Interviewer: The target is a restriction endonuclease from Bacillales: MNILENIVTELTPKEFEVYCLELLKTTNVELENCTIKHNQIIKTNDGSYQLDGLIEFNHFGVNYKTVVECKRYKSKIKRSQIQILHDTIQRIGANKGIFISTSSFQQGAMDYARIHGITLLQIVNSSIMTIQNSLSPRKIMDFSYPKYTFAIYDLKLQCPTNFAYYGNAEPLVNLLLE

The starting minibinder is: MEELKELLRKYGKTGKPEDNRAFVKAVIKLAKEKKEEGIDILADVILEVFEEDPEIEPKRALEVLYVYKFVLQ

Modelled complex:
Amino acid sequence: MNILENIVTELTPKEFEVYCLELLKTTNVELENCTIKHNQIIKTNDGSYQLDGLIEFNHFGVNYKTVVECKRYKSKIKRSQIQILHDTIQRIGANKGIFISTSSFQQGAMDYARIHGITLLQIVNSSIMTIQNSLSPRKIMDFSYPKYTFAIYDLKLQCPTNFAYYGNAEPLVNLLLE
Amino acid sequence: MEELKELLRKYGKTGKPEDNRAFVKAVIKLAKEKKEEGIDILADVILEVFEEDPEIEPKRALEVLYVYKFVLQ
């Protein structure tokens, strides 16, 4: 068990949400007037919606709102969990949604996210990289993964293909502007 | 094997999203065709490219090792 894994697993669900949002703040430094808020409550005519995170910024005079949902789960994320996020996006009039998980996503969740333009992120931990290195007798074990890494899912390929982390935020900035 | 090396060299030099996607597509194909046996092939590709150009950031290799493991699940 490594130090990074211990830190993430010791967090309460609310502390995990704050952790995820702080990582996102380090990845959006180039966005104009960007704010990221935790635990925002939005009231509509059919109820109140508490958002784990809300990212707002301006681009060419247009205001963008992105709803963030963070889940600290052991099992794969199901389609129904993405459906709940999609409903929230629609009800509050947001442009985009991001679902951040400690676990991977079921195929149905990835299919639903692709159809509805929802970004899927997974937090990568070093224990996964250690297992791959032990399957190879070569010196790949000398490679270290940056702390606080988001694996970004390519929903057409149905796998993570790119990574955002401290000092390498451009992949996530590009996703917020799509 | 030579295609994978060239794709990794290009992604390693440019860091561009399109070069990443091209390399990842080839890694996915290797994983589907070779399963566990392709791990040694990918390891050879990574080690040879990094020996040729030590300035390539190690994260480039870690990203595709993650992709390979993901596809094998």

Where do they meet?

Designer: Binder helices 2 and 4 cover a largely hydrophobic stretch, target L157 to F163, while helices 3 and 4 reach target F143. All structures and binding outcomes here are predictions from modeled complexes, not measurements. The best design so far is the reference, and swaps always name binder residues.

Interviewer: F50 rests on target F143. Y66 hydrogen-bonds to target Q122 and lies against V124, P160 and F163. Are F50Y and Y66I likely to reinforce the interaction?

Designer: No, it is likely unchanged, so the reference stays. Y50 meets target M141, and I66 keeps only F163. New contacts elsewhere may compensate.

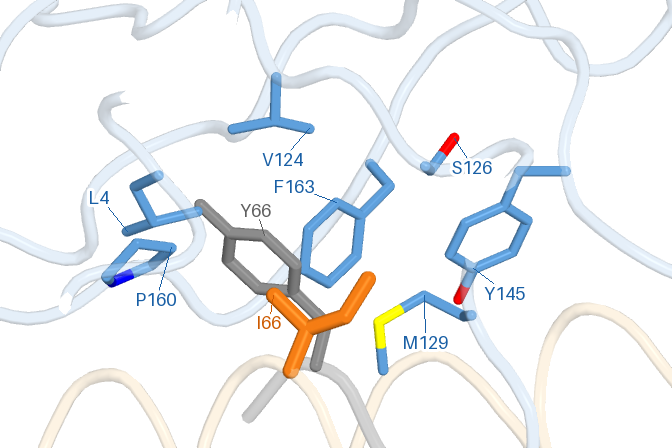
Y66I near target V124, P160 and F163, with the old side chain gray, the new one orange and target residues blue. In every panel, a dashed line is a polar contact in that particular model; the text counts only contacts that most of the models share.

Interviewer: N20 hydrogen-bonds to target T161's backbone, and K69 has no regular partner. True or false: N20Q with K69L strengthens binding.

Designer: False; predicted binding is essentially unchanged. Glutamine's amide preserves the bond, and L69 reaches target I3, but other contacts come and go.

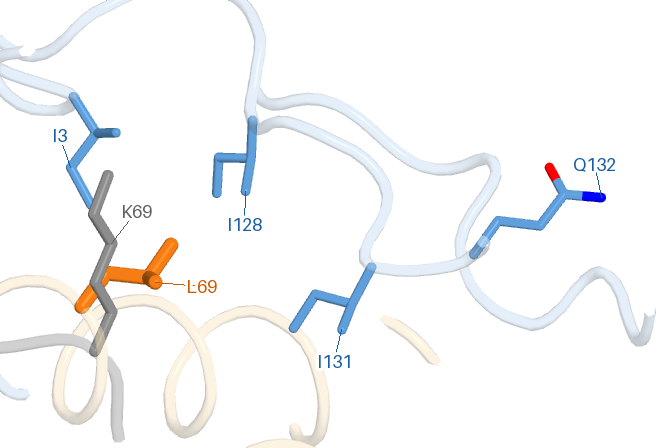
K69L near target I3, I128 and I131.

Interviewer: From those same residues, what is N20Q with K69Y likely to do?

Designer: Likely nothing, so we keep the reference. Q20 retains the bond and Y69 meets target I3, a contact that apparently adds little.

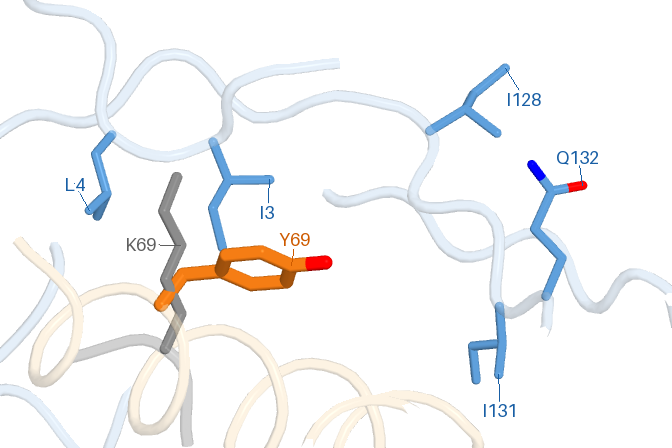
K69Y near target I3, L4 and I128.

Interviewer: A43 makes no lasting contact, and F70 sits against target Y153, C159 and P160. Would skipping A43K with F70W mean missing a better binder?

Designer: Yes, this design is predicted to bind better and becomes the reference. K43 reaches target I131. W70 keeps the old partners and hydrogen-bonds to Y153, which phenylalanine's ring cannot do. Either swap could be responsible.

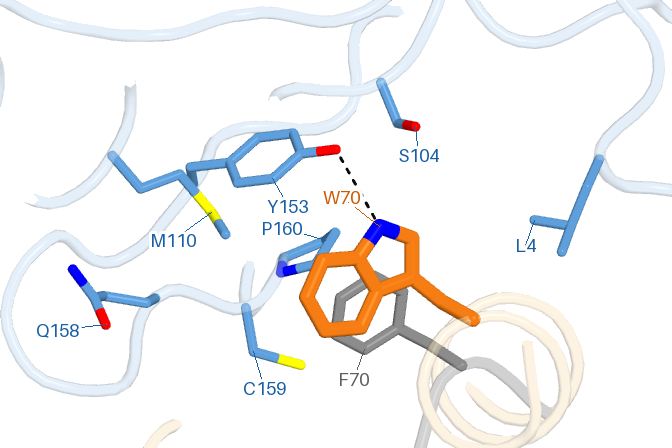
F70W near target Y153, C159 and P160.

Interviewer: K25 leans on target L157, and E63 on target F163. Predict the consequence of K25E with E63P.

Designer: Probably stronger engagement, and both carry forward. The binder shifts, E25 stays on target L157, and P63 nestles against target M129, Y145 and F163. A nonpolar ring plausibly suits that patch better than a charge.

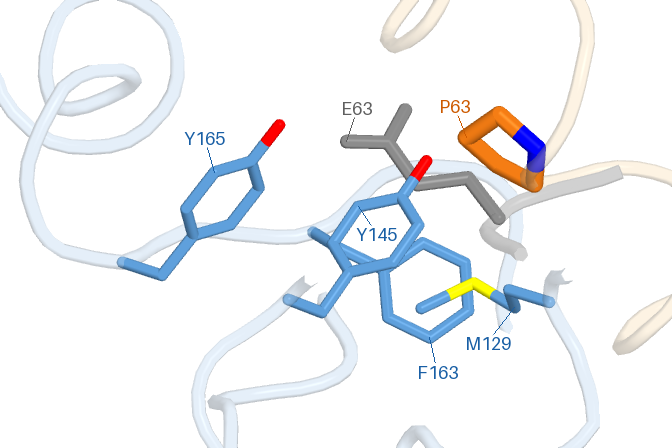
E63P near target M129, Y145 and F163.

Interviewer: N20 still bonds to target T161, while L62 now contacts target I131 and F143. With N20L and L62G, would the binder hold more firmly?

Designer: No, far less firmly by prediction, with no reliable placement on the target. Leucine's side chain cannot hydrogen-bond and glycine gives up hydrophobic bulk; this pair cannot tell us which matters.

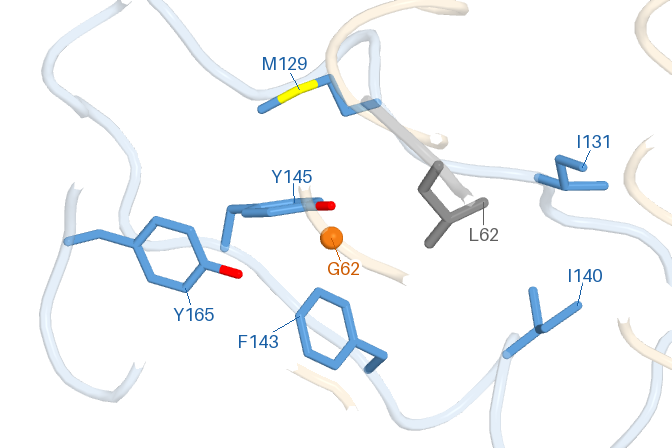
L62G near target I131 and F143, with the variant laid onto the earlier design's pose.

Interviewer: P17 has no steady partner. R21 forms a salt bridge with target D154, touches L157 and sits near the like-charged K156. Are P17G and R21K likely to reinforce binding?

Designer: No, they likely undermine it. G17 gains nothing, and K21 only grazes target D154 and L157. Lysine may lack arginine's reach, or glycine may loosen helix 2.

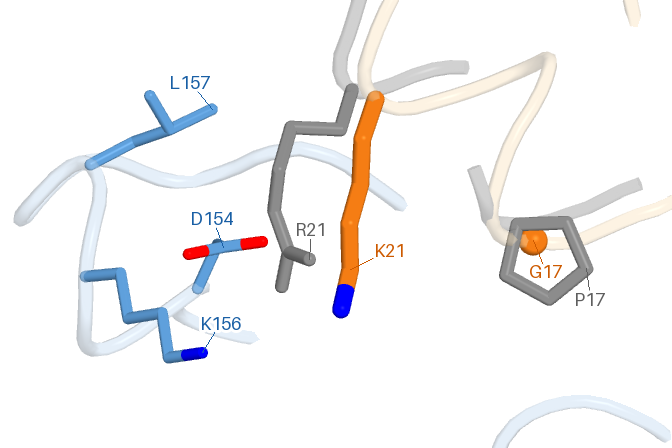
R21K and P17G, with target D154, K156 and L157.

Interviewer: Besides those N20 and L62 contacts, V24 lies against target L157 and T161, and loop residue I56 brushes target K139. True or false: N20F, V24F, I56E and L62V together strengthen binding.

Designer: False; predicted binding is much weaker, and the placement is uncertain. The phenylalanines may crowd target T161, and position 20 again loses its amide, but no swap is isolated.

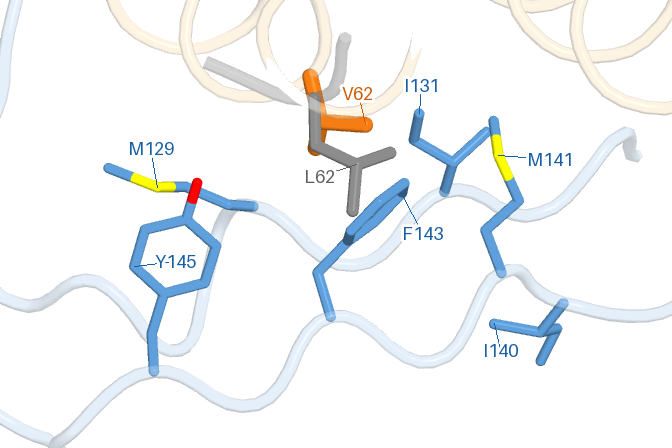
L62V near target I131, I140 and F143.

Interviewer: F50 now covers target P137, K139 and I140, and P63 has its hydrophobic patch. What are F50L and P63E likely to do?

Designer: Likely diminish binding. The binder moves, L50 hardly reaches target K139, and E63 keeps only target F163. Lost packing at either position could explain it.

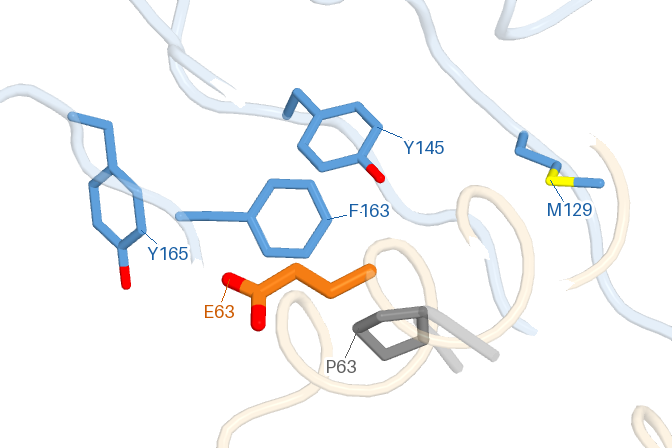
P63E near target M129, Y145 and F163.

Interviewer: P58 lies on target K139 and F143, near F50's partners. Would skipping F50M with P58E cost us a better binder?

Designer: No, predicted binding declines. M50 contacts target P137 and R138, and E58 hydrogen-bonds to target S136. But the binder shifts and N20 loses its bond, which may outweigh those gains.

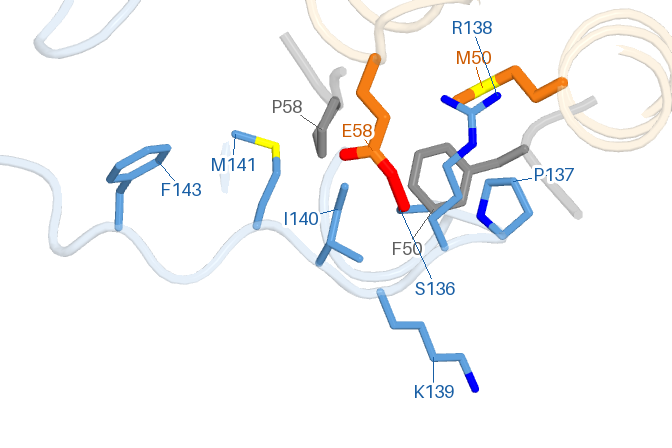
P58E and F50M near target S136, P137, R138 and F143.

Interviewer: K43 and L47 touch target I131, with L47 also on S136. E51 skims target P137, and K59 hydrogen-bonds to target N168. Predict the consequence of K43I, L47V, E51S and K59G.

Designer: Probably weaker engagement. I43 and V47 keep target I131, but S51 and G59 make only glancing contacts. Position 59 loses its hydrogen bond, as does N20 in the shifted pose, and either loss may contribute.

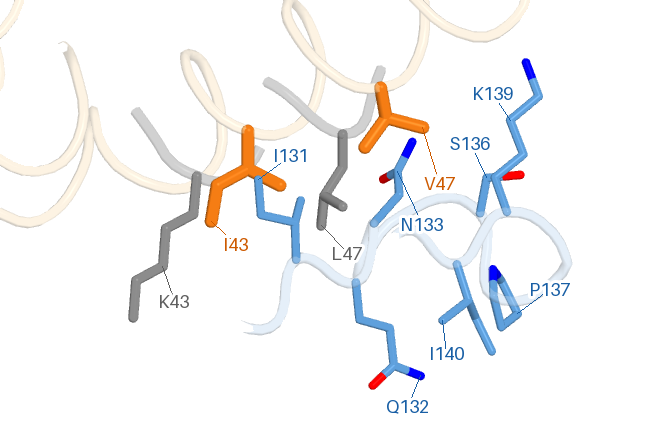
L47V and K43I near target I131, N133 and K139.

Interviewer: Take those lysines again, on target I131 and N168. Would K43Y with K59L hold more firmly?

Designer: No, the predicted hold is far weaker. Y43 keeps target I131 and bonds to M141's backbone, while L59 meets target Y145 and Y165. However, binder I46 and L47 slip off target I131. The new contacts don't readily explain so large a drop.

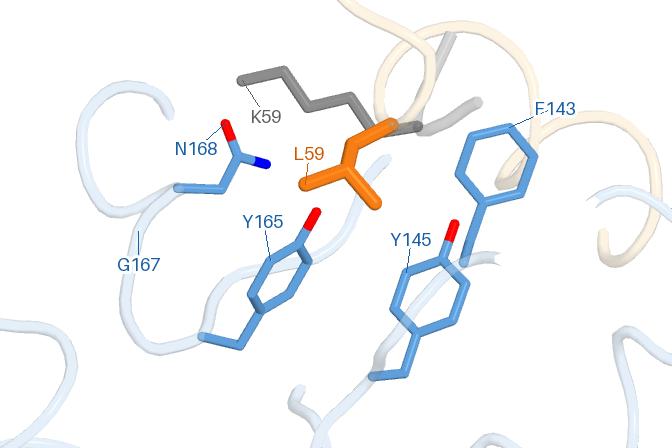
K59L near target Y145, Y165 and N168.

Interviewer: P63 meets target M129, Y145 and F163, and W70 now rests on target C159 and P160. Are P63E and W70Q likely to reinforce binding?

Designer: No, they likely undermine it severely. The binder shifts, E63 retains only target F163, and Q70 only target P160. Both put polar groups against hydrophobic surface, probably a poor trade.

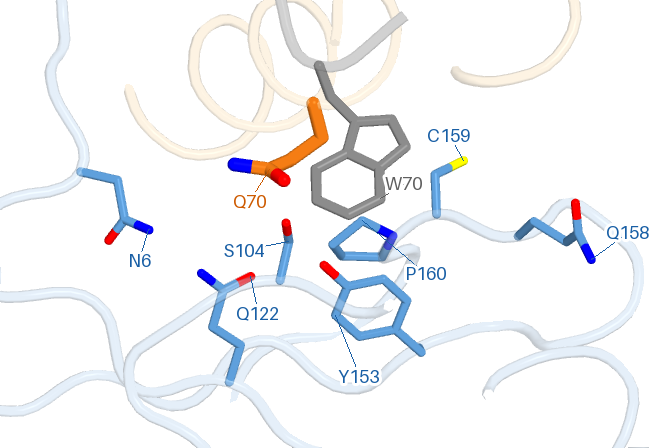
W70Q near target Y153, C159 and P160.

Interviewer: I46 contacts target I131, and I56 brushes target K139. True or false: I46L with I56R strengthens binding.

Designer: False; predicted binding weakens. Neither new residue finds a steady partner, and N20's bond disappears as the binder moves. Side-chain shape may matter at 46, or arginine may disfavor the nearby target K139.

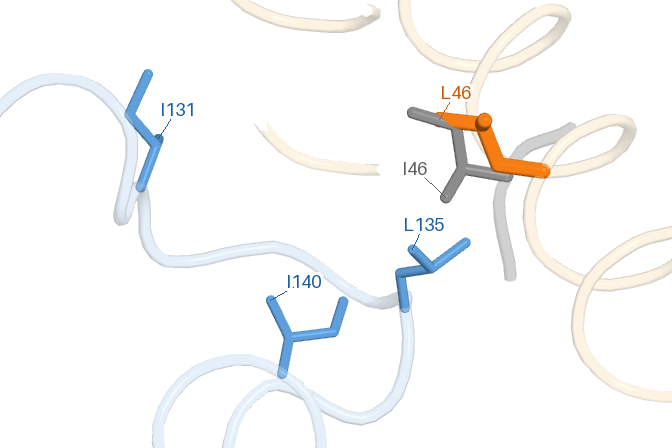
I46L near target I131, L135 and I140.

Interviewer: V24 touches target L157 and T161, and L62 target I131 and F143. I39 has no regular partner, and V67 grazes target P160 and T161. What are V24A, I39V, L62G and V67T likely to do?

Designer: Likely enhance binding greatly, giving a new reference. The binder resettles, with A24 on target T161, V39 on L135 and G62 making only faint contacts. T67's hydroxyl bonds to target P160's backbone, and N20 adds a bond to T161. Smaller side chains may allow a closer fit, though no swap earns the credit alone. L62G is tolerated here, which points to N20L as the earlier problem.

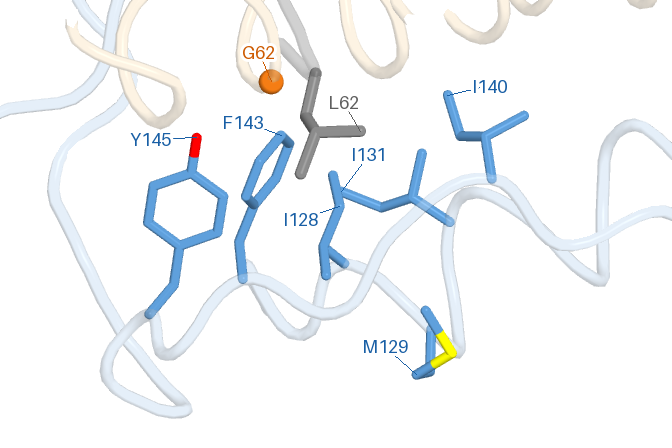
L62G near target I128, F143 and Y145.

Interviewer: In this reference, D40 hydrogen-bonds to target S136, and D44 forms a salt bridge with target R138. I46 lies against target I140 and M141, and P58 against target F143. Would skipping D40Q, D44H, I46Y and P58I mean missing a better binder?

Designer: No, predicted binding falls sharply and the binder sits differently. Q40 just skims target N133, and the others lack stable contacts. Removing acidic partners while enlarging the packing residues probably spoils the fit.

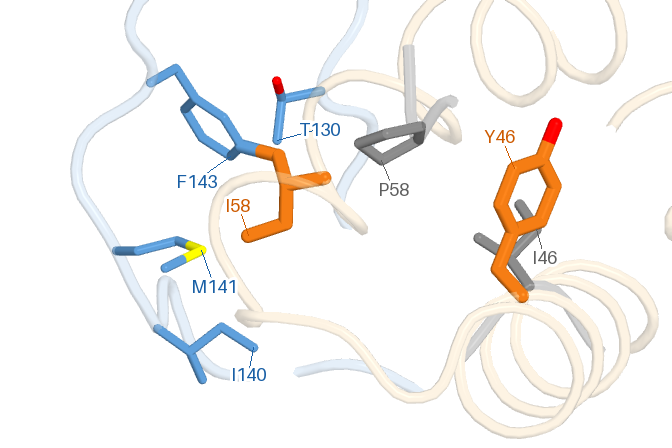
P58I and I46Y near target I140, M141 and F143, with the old binder laid onto the new pose.

Interviewer: Which design is best overall?

Designer: The one combining V24A, K25E, I39V, A43K, L62G, E63P, V67T and F70W. It is predicted to bind far better than the start, with a confidently modeled interface: MEELKELLRKYGKTGKPEDNRAFAEAVIKLAKEKKEEGVDILKDVILEVFEEDPEIEPKRAGPVLYTYKWVLQ

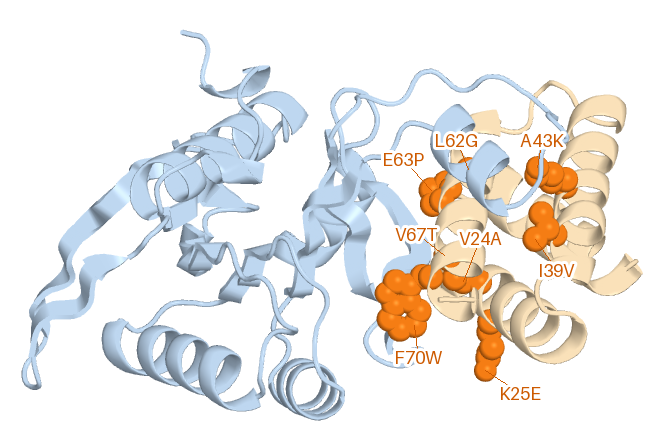
The whole final complex, with the target pale blue, the binder pale orange and side chains that differ from the start as orange spheres.

Interviewer: So what does this target want?

Designer: The predictions favor nonpolar packing framed by polar anchors. On binder helix 2, that means an amide at 20 for target T161, arginine at 21 for target D154 and a small residue at 24. On helix 4, they favor proline at 63 against target F163, threonine at 67 for P160's backbone and a large aromatic at 70 over C159 and P160.

Binder I46, F50 and P58 cover target I140, M141 and F143. Binder D40, K43 and D44 engage the target's S136 to R138 loop, and K59 bonds to target S144's backbone.

They disfavor hydrophobic residues at 20, glutamate at 58 or 63, and replacing the lysines at 43 and 59. Since the swaps come in groups, these preferences remain inferences.